# Reading an interface: a minibinder against YbeY

Our starting design is a 71-residue minibinder modelled against the endoribonuclease YbeY from Arcobacter sp. FWKO B. Every structure here, and every gain, loss or tie in binding, is a computational estimate rather than a measurement.

Target sequence: MDLDNQTNFEFDYTLINKITNELTTQEIELIITDDITIRELNKEYRKIDKATDVLSFPLENMPNAPIGTVVISVDYIVAKAKEYGHSNDEEFALLYLHGLLHLLGYDHEVDNGEQRAKEKEIIEKLNLPKSLIIRNDD

Starting design: MSRELRRAVRAYRAAIDAVHSGRAGEFRLRETIAGHRIDLELDDGPRADLVRRVWRAFRPLLLALSRRIRR

The two are predicted to dock like this:
């Protein structure tokens, strides 16, 4: 894991590491940032001038490089954890799982439910709260 | 693969090859690719640190050239 935490927020990465180990042996870059920065990325690369929770950037296969980059907004983690009664680490894990599956080729916008089913499978396998599945439905 | 992405990958691989061959201190790269300036001078040092410096120099360019960005 290549981690770049651009915030003053501290996380427990135990769940992130468990999720990664279930899904891939390949190197992942994770950037934790704020709503301002992720909004700029979303505007530039997806043409959507709006903050969002997670963005995934798949990369070309290169030596000693990650297979892609997941970018997560801490502001969304904290807000969603409060809204759903989850810990910050649990919401962080949910957003990371979603972003990692995109790097691995899943695409919920055009699939028949495969990404959502995989998210549910991992949440259950790691004994994470089932309320993350319900929250993840939209 | 686009021409600009191919240039970026080649430049990245050249820097990594210099690290792996023990010639990082001889490596210099000054190019503009897809509107991103890459200005990289490596020194002799731990391989892991040098690989990270190469990646961080190229990251803005490689993210900009990423295909199929998803939410």
């Amino acid at each position: 894991m290549d981690l770049d935490n651009q915030t003053n927020f501290e996380f427990d990465y135990t769940l992130i590491n468990k999720i990664t180990n279930e899904l891939t042996t390949q190197e992942i870059e994770l950037i934790i940032t704020d709503d301002i920065t992720i909004r700029e990325l979303n505007k530039e690369y997806r043409k959507i001038d709006k903050a969002t929770d997670v963005l995934s950037f798949p990369l070309e296969n290169m030596p000693n490089a990650p297979i892609g980059t997941v970018v997560i907004s801490v502001d969304y983690i904290v807000a969603k954890a409060k809204e759903y009664g989850h810990s910050n680490d649990e919401e962080f894990a949910l957003l990371y799982l979603h972003g990692l599956l995109h790097l691995l080729g899943y695409d919920h916008e055009v699939d028949n439910g495969e990404q959502r089913a995989k998210e549910k499978e991992i949440i259950e396998k790691l004994n994470l709260p089932k309320s993350l599945i319900i929250r993840n439905d939209d | 693969m686009s021409r600009e992405l191919r240039r970026a990958v080649r430049a990245y691989r050249a820097a990594i090859d210099a690290v792996h061959s023990g010639r990082a201190g001889e490596f210099r790269l000054r190019e503009t690719i897809a509107g991103h300036r890459i200005d990289l001078e490596l020194d002799d040092g731990p391989r892991a640190d040098l690989v990270r410096r190469v990646w961080r120099a190229f990251r803005p360019l490689l993210l900009a050239l990423s295909r199929r960005i998803r939410r």

The binder meets the target through two helices and a C-terminal tail. Its first helix lies along the target loop around Met62, Pro63 and Asn64. Its second helix presents arginines to the target's acidic Asp2, Asp4 and Glu29, then nonpolar side chains to a patch that includes Tyr45, Phe57 and Thr69. The tail continues past the target's Phe57 toward Asp53, His102 and Asp107.

Each design changes the current lead, meaning the best binder so far. Substitutions are always in the binder.

## 1. His20 to Glu

For the binder carrying His20 to Glu, predicted association is disfavored relative to the starting design. Position 20, in the first helix, hydrogen bonds to the target's Asn64 with either side chain. The losses lie further along the helix: the binder's Tyr12 lets go of target Pro63, and its Arg13 no longer bonds to the backbone of target Asn61. Keeping the local bond evidently does not guarantee that the neighbors stay seated. The starting design remains the lead.

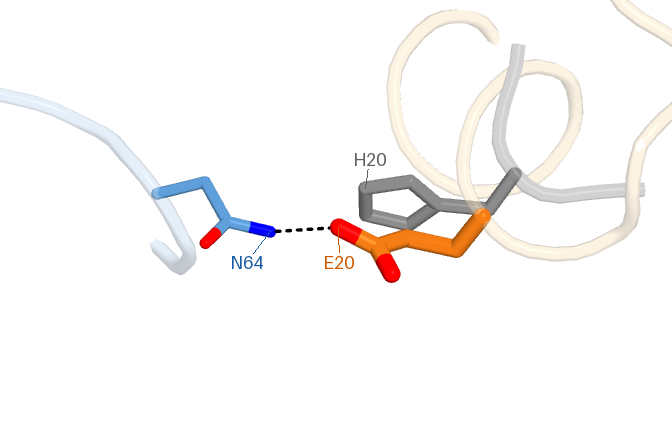
His20 to Glu beside target Asn64, with the old side chain in gray, the new one in orange and target residues in blue. These views use one predicted model apiece and draw its polar contacts as dashes; a bond that most other predictions lack is treated as absent in the text.

## 2. Arg71 to Leu

The way I see it, Arg71 to Leu is a large loss for predicted binding. The binder's terminal arginine hydrogen bonds to target Thr52, forms a salt bridge with Asp53, and reaches His102 through its backbone. Leucine offers neither the charge nor the side-chain donors, which probably costs the tail an anchor. The variant cannot be placed reliably on the target, so that remains an inference. We keep Arg71.

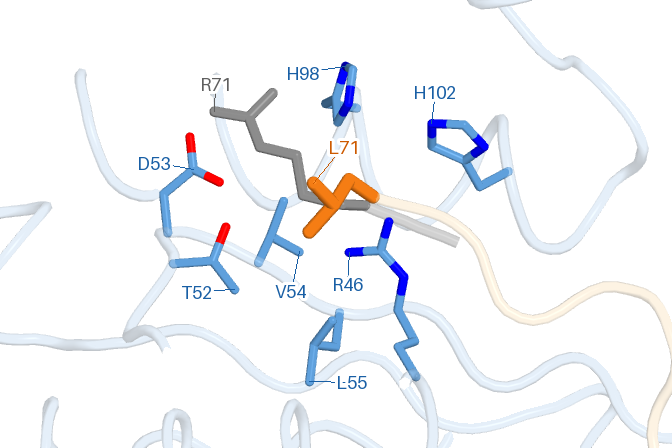
Arg71 to Leu near target Thr52, Asp53, His98 and His102.

## 3. Ser66 to Met

I'd call Ser66 to Met a heavy loser in the binding prediction. The serine sits just past the second helix, touching target Phe57 and hydrogen bonding to the backbone of Pro58. No trustworthy arrangement emerges with methionine. A residue this close to the target's main chain may simply have no room for a long side chain. Serine stays.

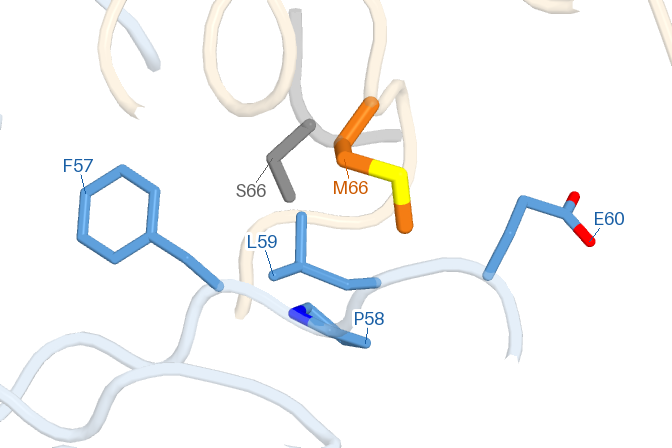
Ser66 to Met beside target Phe57, Pro58, Leu59 and Glu60.

## 4. Ala64 to Asp

With Ala64 to Asp in place, the binder is predicted to bind far worse. The alanine, at the end of the second helix, rests against target Tyr45. The modelled complex becomes uncertain with aspartate, but a carboxylate pressed against an aromatic ring would plausibly lose water without gaining a partner. The lead is unchanged.

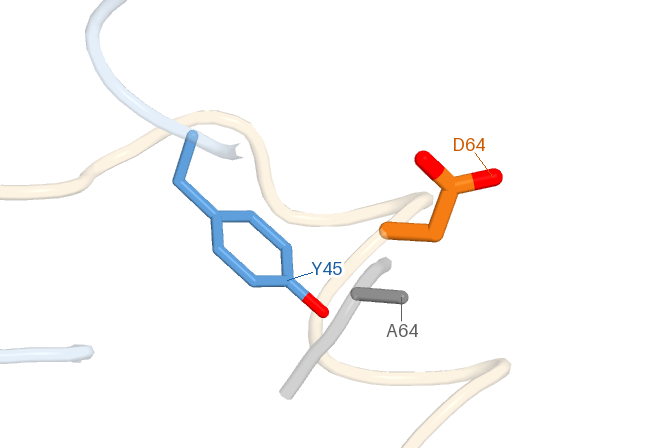
Ala64 to Asp next to target Tyr45.

## 5. Ala64 to Phe

For the binder carrying Ala64 to Phe, computed association is weaker than for the current lead. Again the placement is too uncertain to say what replaces the contact with target Tyr45. Phenylalanine is uncharged, so charge cannot explain both results at this position. Both replacements are larger than alanine, which suggests limited space, with charge perhaps adding to aspartate's steeper penalty. We retain alanine.

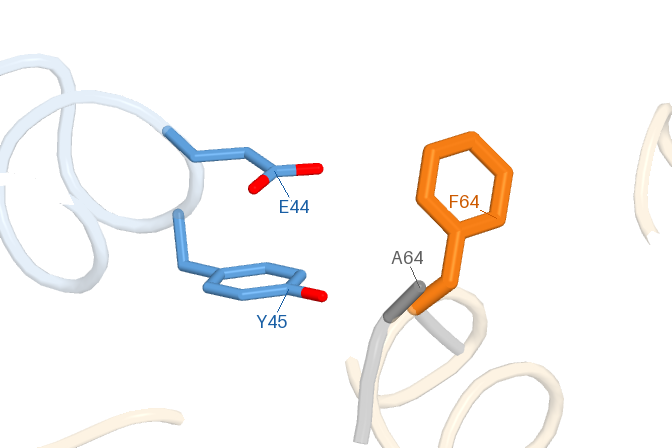
Ala64 to Phe near target Glu44 and Tyr45.

## 6. Leu62 to Trp, Leu63 to Pro and Ser66 to Ile

As I read the prediction, combining Leu62 to Trp, Leu63 to Pro and Ser66 to Ile is a large loss for binding. In the lead, binder Leu62 touches target Met62, binder Leu63 touches target Phe57 and Thr69, and binder Ser66 lies against target Phe57 and Pro58. The variant has no dependable bound arrangement. Proline can disrupt a helix, and tryptophan and isoleucine both add bulk, but we cannot apportion blame among simultaneous changes. None is kept.

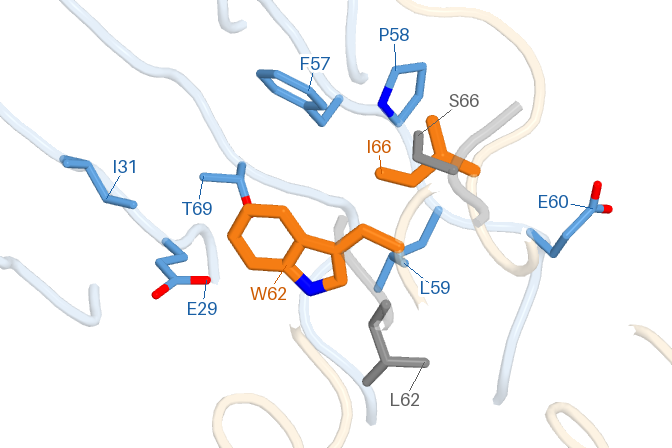
Ser66 to Ile and Leu62 to Trp, with target residues including Phe57, Pro58 and Leu59.

## 7. Leu63 to Phe

I'd call Leu63 to Phe a predicted winner for binding the target. Phenylalanine keeps the leucine's contacts with target Phe57 and Thr69 and also reaches Tyr45. The likely reason for the gain is that a broad, flat ring fills this partly aromatic patch more completely. The backbone of binder Pro60 also gains a hydrogen bond to target Tyr45, while binder Arg13 and Val51 lose their links to target Asn61 and Asn64, respectively. This design becomes the current lead.

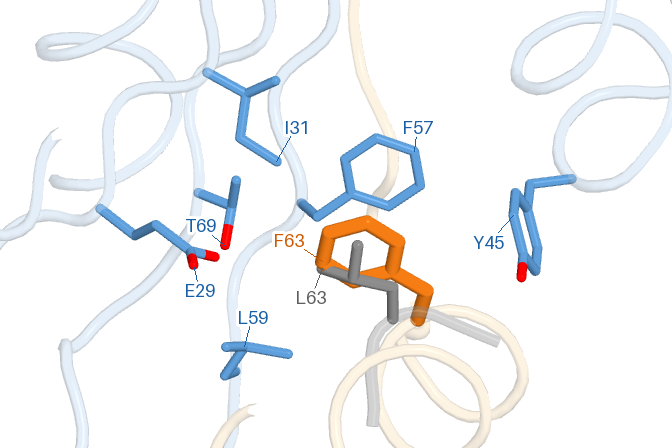
Leu63 to Phe among target Ile31, Tyr45, Phe57 and Thr69.

## 8. Leu62 to Tyr

With Leu62 to Tyr in place, the binder is expected to bind less well. This second-helix position trades contact with target Met62 for contact with Leu59. In the binder's first helix, Tyr12 loses its hydrogen bond to the backbone of target Pro63, and His20 loses its bond to target Asn64. Tyrosine may disturb the fit along this loop, perhaps because its hydroxyl suits the nonpolar surroundings poorly. The lead keeps leucine.

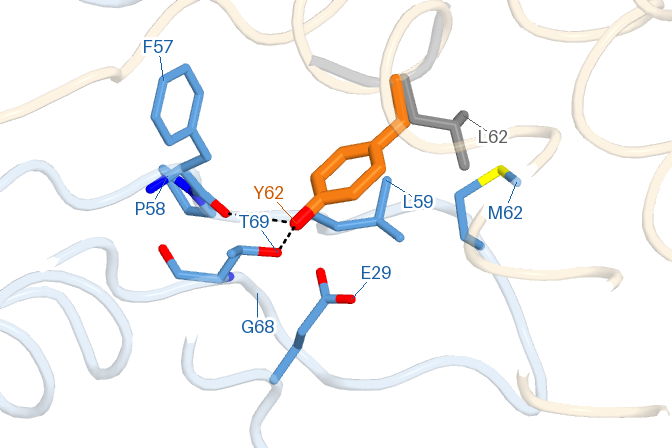
Leu62 to Tyr near target Phe57, Leu59 and Met62.

## 9. Arg70 to Ile

For the binder carrying Arg70 to Ile, modelled association is less favorable than for the current lead. This tail residue keeps its backbone hydrogen bond with target Ser56 and still touches His102. It loses its contact and salt bridge with target Asp107, and binder Arg59 also loses its salt bridge to target Asp4. Backbone bonds can survive a substitution, whereas ion pairs need the charge, and that probably explains the drop. Arg70 stays.

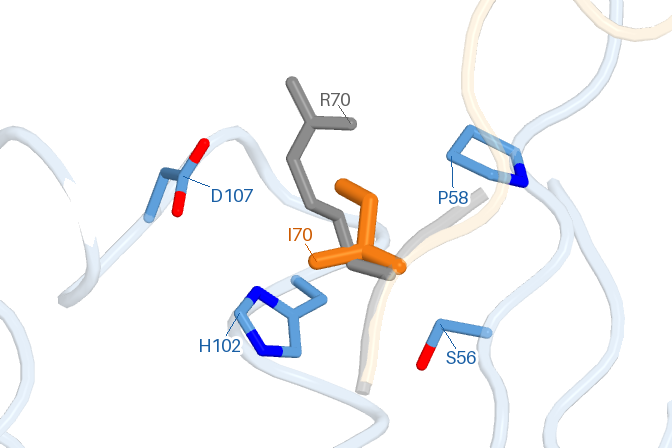
Arg70 to Ile near target Ser56, His102 and Asp107.

## 10. Trp55 to Arg

The way I see it, Trp55 to Arg is a gain for predicted binding. The tryptophan, in the second helix, hydrogen bonds to target Glu29 and lies against Leu59, Ala65 and Pro66. Of these, arginine keeps only Pro66, but it forms salt bridges with target Asp2 and Glu27 and bonds to the backbone of Asn64. Binder Arg67 also picks up a salt bridge to target Glu60. A flexible cation seems to suit this acidic edge better than a large aromatic ring. The new lead carries Arg55 and Phe63.

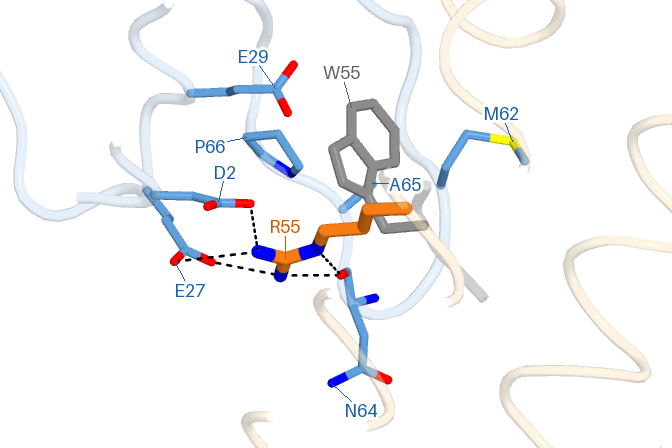
Trp55 to Arg among target Asp2, Glu27, Glu29, Asn64 and Pro66.

## 11. Ile69 to Tyr

I'd call Ile69 to Tyr a loser for computed binding. At this tail position, both side chains touch target Tyr45, Arg46 and Phe57, so the larger ring finds no new partner. Some distance away, binder Arg56 loses its salt bridge with target Asp4. The local contacts do not explain the drop, although the ring may fit less comfortably. We keep isoleucine.

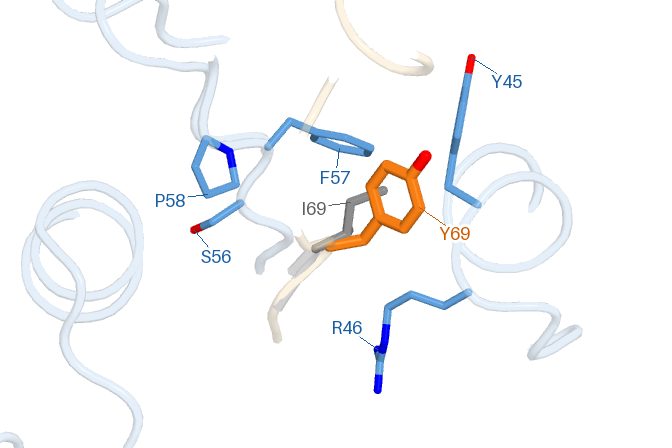
Ile69 to Tyr beside target Tyr45, Arg46 and Phe57.

## 12. Leu62 to Met, Ser66 to Ala and Ile69 to Val

With Leu62 to Met, Ser66 to Ala and Ile69 to Val together, the binder is predicted to bind about as well as the current lead. Binder position 62, which by now touches target Leu59, switches to target Met62. Alanine keeps the contact with target Phe57 but cannot make serine's hydrogen bond to Pro58, and valine keeps all of isoleucine's partners.

Small side chains therefore look tolerable at binder positions 66 and 69, and the serine bond may be dispensable. Opposing effects could be cancelling, however. The lead does not change.

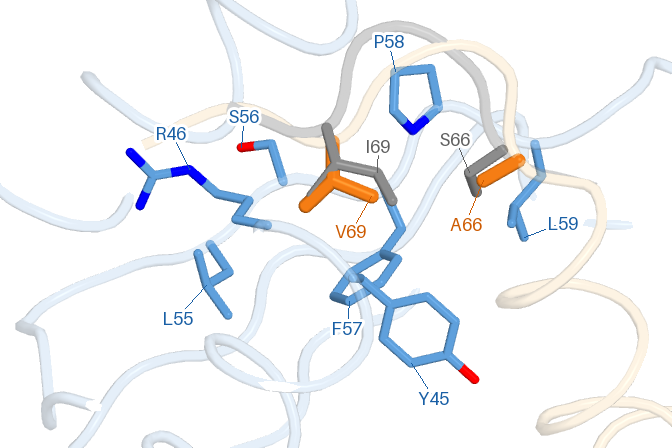
Ile69 to Val and Ser66 to Ala near target Tyr45, Arg46, Phe57 and Pro58.

## 13. Ile16 to Met, His20 to Leu and Leu62 to Phe

For the binder carrying Ile16 to Met, His20 to Leu and Leu62 to Phe, predicted association is favored over the current lead. In the first helix, methionine touches target Asn64 as isoleucine does in the lead, while Leu20 gives up the hydrogen bond and only grazes that residue. Phe62 keeps contact with target Leu59 and extends to Met62 and Ala65.

Elsewhere, binder His36 engages target Glu44, while the salt bridges from binder Arg55 to target Asp2 and from binder Arg67 to target Glu60 disappear. The broader nonpolar contact of Phe62, a ring without tyrosine's hydroxyl, is an appealing explanation, but no design isolates it. All three substitutions enter the lead.

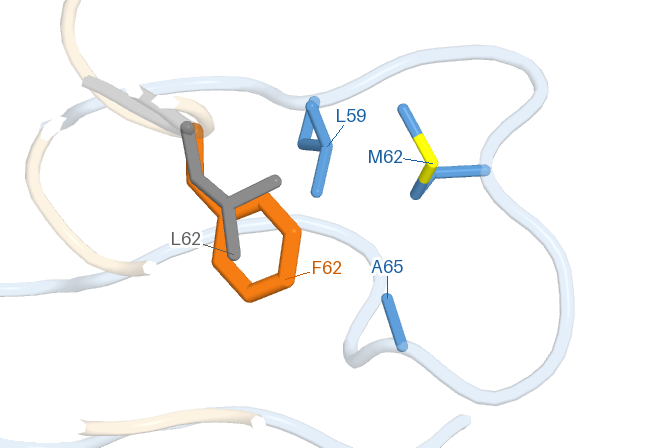
Leu62 to Phe against target Leu59, Met62 and Ala65.

## 14. Ile69 to Trp

By my reading, Ile69 to Trp is a predicted loss for binding. Tryptophan still touches target Tyr45 and Phe57 but loses Arg46. Recall that tyrosine also fares worse here, while valine is tolerated in combination. The site appears to prefer a compact aliphatic side chain, despite its aromatic neighbors. Ile69 stays.

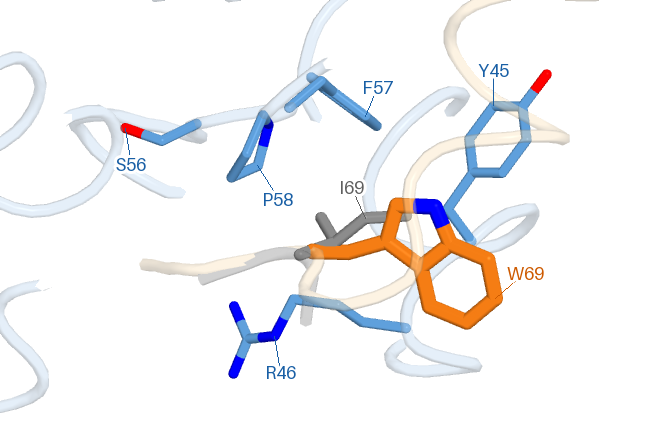
Ile69 to Trp beside target Tyr45, Arg46 and Phe57.

## 15. Arg59 to Ile

I'd call Arg59 to Ile a loser in terms of expected binding. This second-helix arginine touches target Ile31 and forms salt bridges with Asp4 and Glu29. Isoleucine preserves only the nonpolar contact. The binder also shifts: its Leu5 settles against target Leu59, Glu60 and Met62, while its Tyr12 loses hold of target Met62, Pro63 and Asn64. The salt bridges may thus help position the whole binder. We retain arginine.

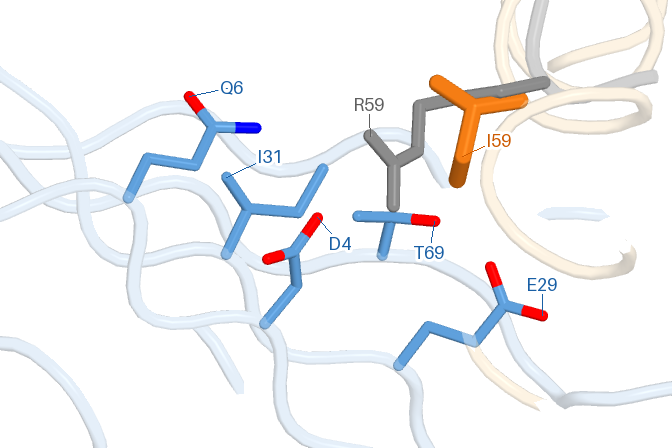
Arg59 to Ile near target Asp4, Glu29 and Ile31.

## 16. Phe63 to Val

With Phe63 to Val in place, the binder is computed to bind worse. In the current lead, the ring spans target Leu41, Tyr45, Phe57 and Thr69, whereas valine reaches only Tyr45 and Phe57. Contacts along the first helix rearrange, and binder His36 leaves target Glu44. Valine probably underfills the patch, consistent with the earlier gain from enlarging leucine, and it is also a poorer helix former. Phenylalanine stays.

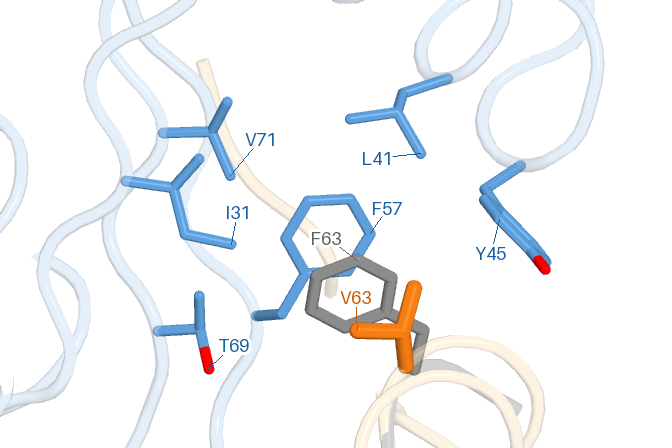
Phe63 to Val among target Leu41, Tyr45, Phe57 and Thr69.

## 17. Phe63 to Trp

For the binder carrying Phe63 to Trp, predicted association is on par with the current lead. Tryptophan keeps all of phenylalanine's partners, adds target Ile31 and hydrogen bonds to target Thr69. The contacts alone do not explain why this brings no gain. Perhaps phenylalanine already captures most of what the patch offers. The lead keeps Phe63.

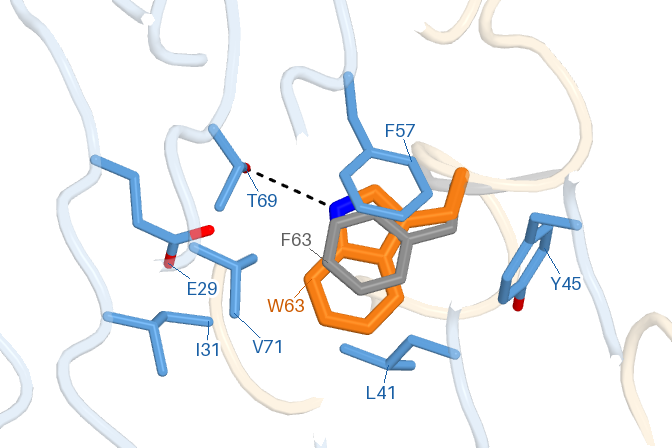
Phe63 to Trp among target Ile31, Leu41, Tyr45, Phe57 and Thr69.

## The best design

The best binder overall is design 13, which carries Ile16 to Met, His20 to Leu, Trp55 to Arg, Leu62 to Phe and Leu63 to Phe. It is predicted to bind far better than the starting design, and its interface is modelled with confidence.

Final sequence: MSRELRRAVRAYRAAMDAVLSGRAGEFRLRETIAGHRIDLELDDGPRADLVRRVRRAFRPLFFALSRRIRR

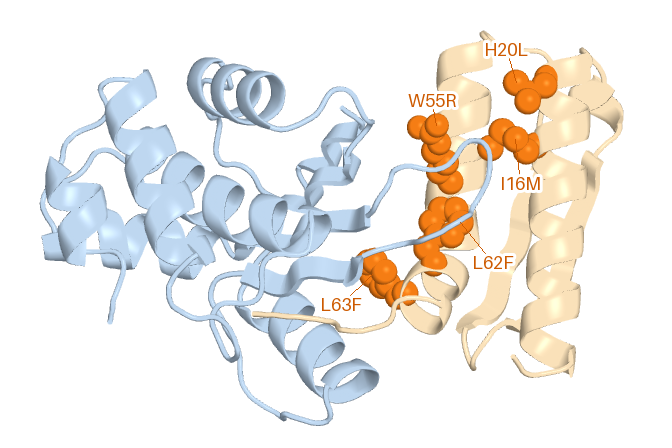
The whole final complex, with the target in pale blue, the binder in pale orange and the side chains that differ from the start as orange spheres.

## What this target wants from a binder

The predictions favor an aromatic center flanked by positive charges. Binder position 63 does best with phenylalanine or tryptophan against target Leu41, Tyr45, Phe57 and Thr69. Phenylalanine at binder position 62 covers target Leu59, Met62 and Ala65, though its support comes only from a combined change.

On one flank, the models favor arginine at binder positions 55 and 59, facing target Glu27, Asp4 and Glu29. On the other, they favor arginine at 70 and 71, facing target Asp107 and Asp53. Binder Tyr12 is never substituted, but its hold on the target's Pro63 backbone is lost in several designs predicted to be weaker, so it is worth preserving.

Between center and tail, the predictions favor restraint: alanine at binder position 64, a small residue at 66 and a compact aliphatic one at 69. They disfavor extra bulk at those sites, valine at 63, tyrosine at 62, glutamate at 20, and nonpolar replacements for the arginines at 59, 70 and 71.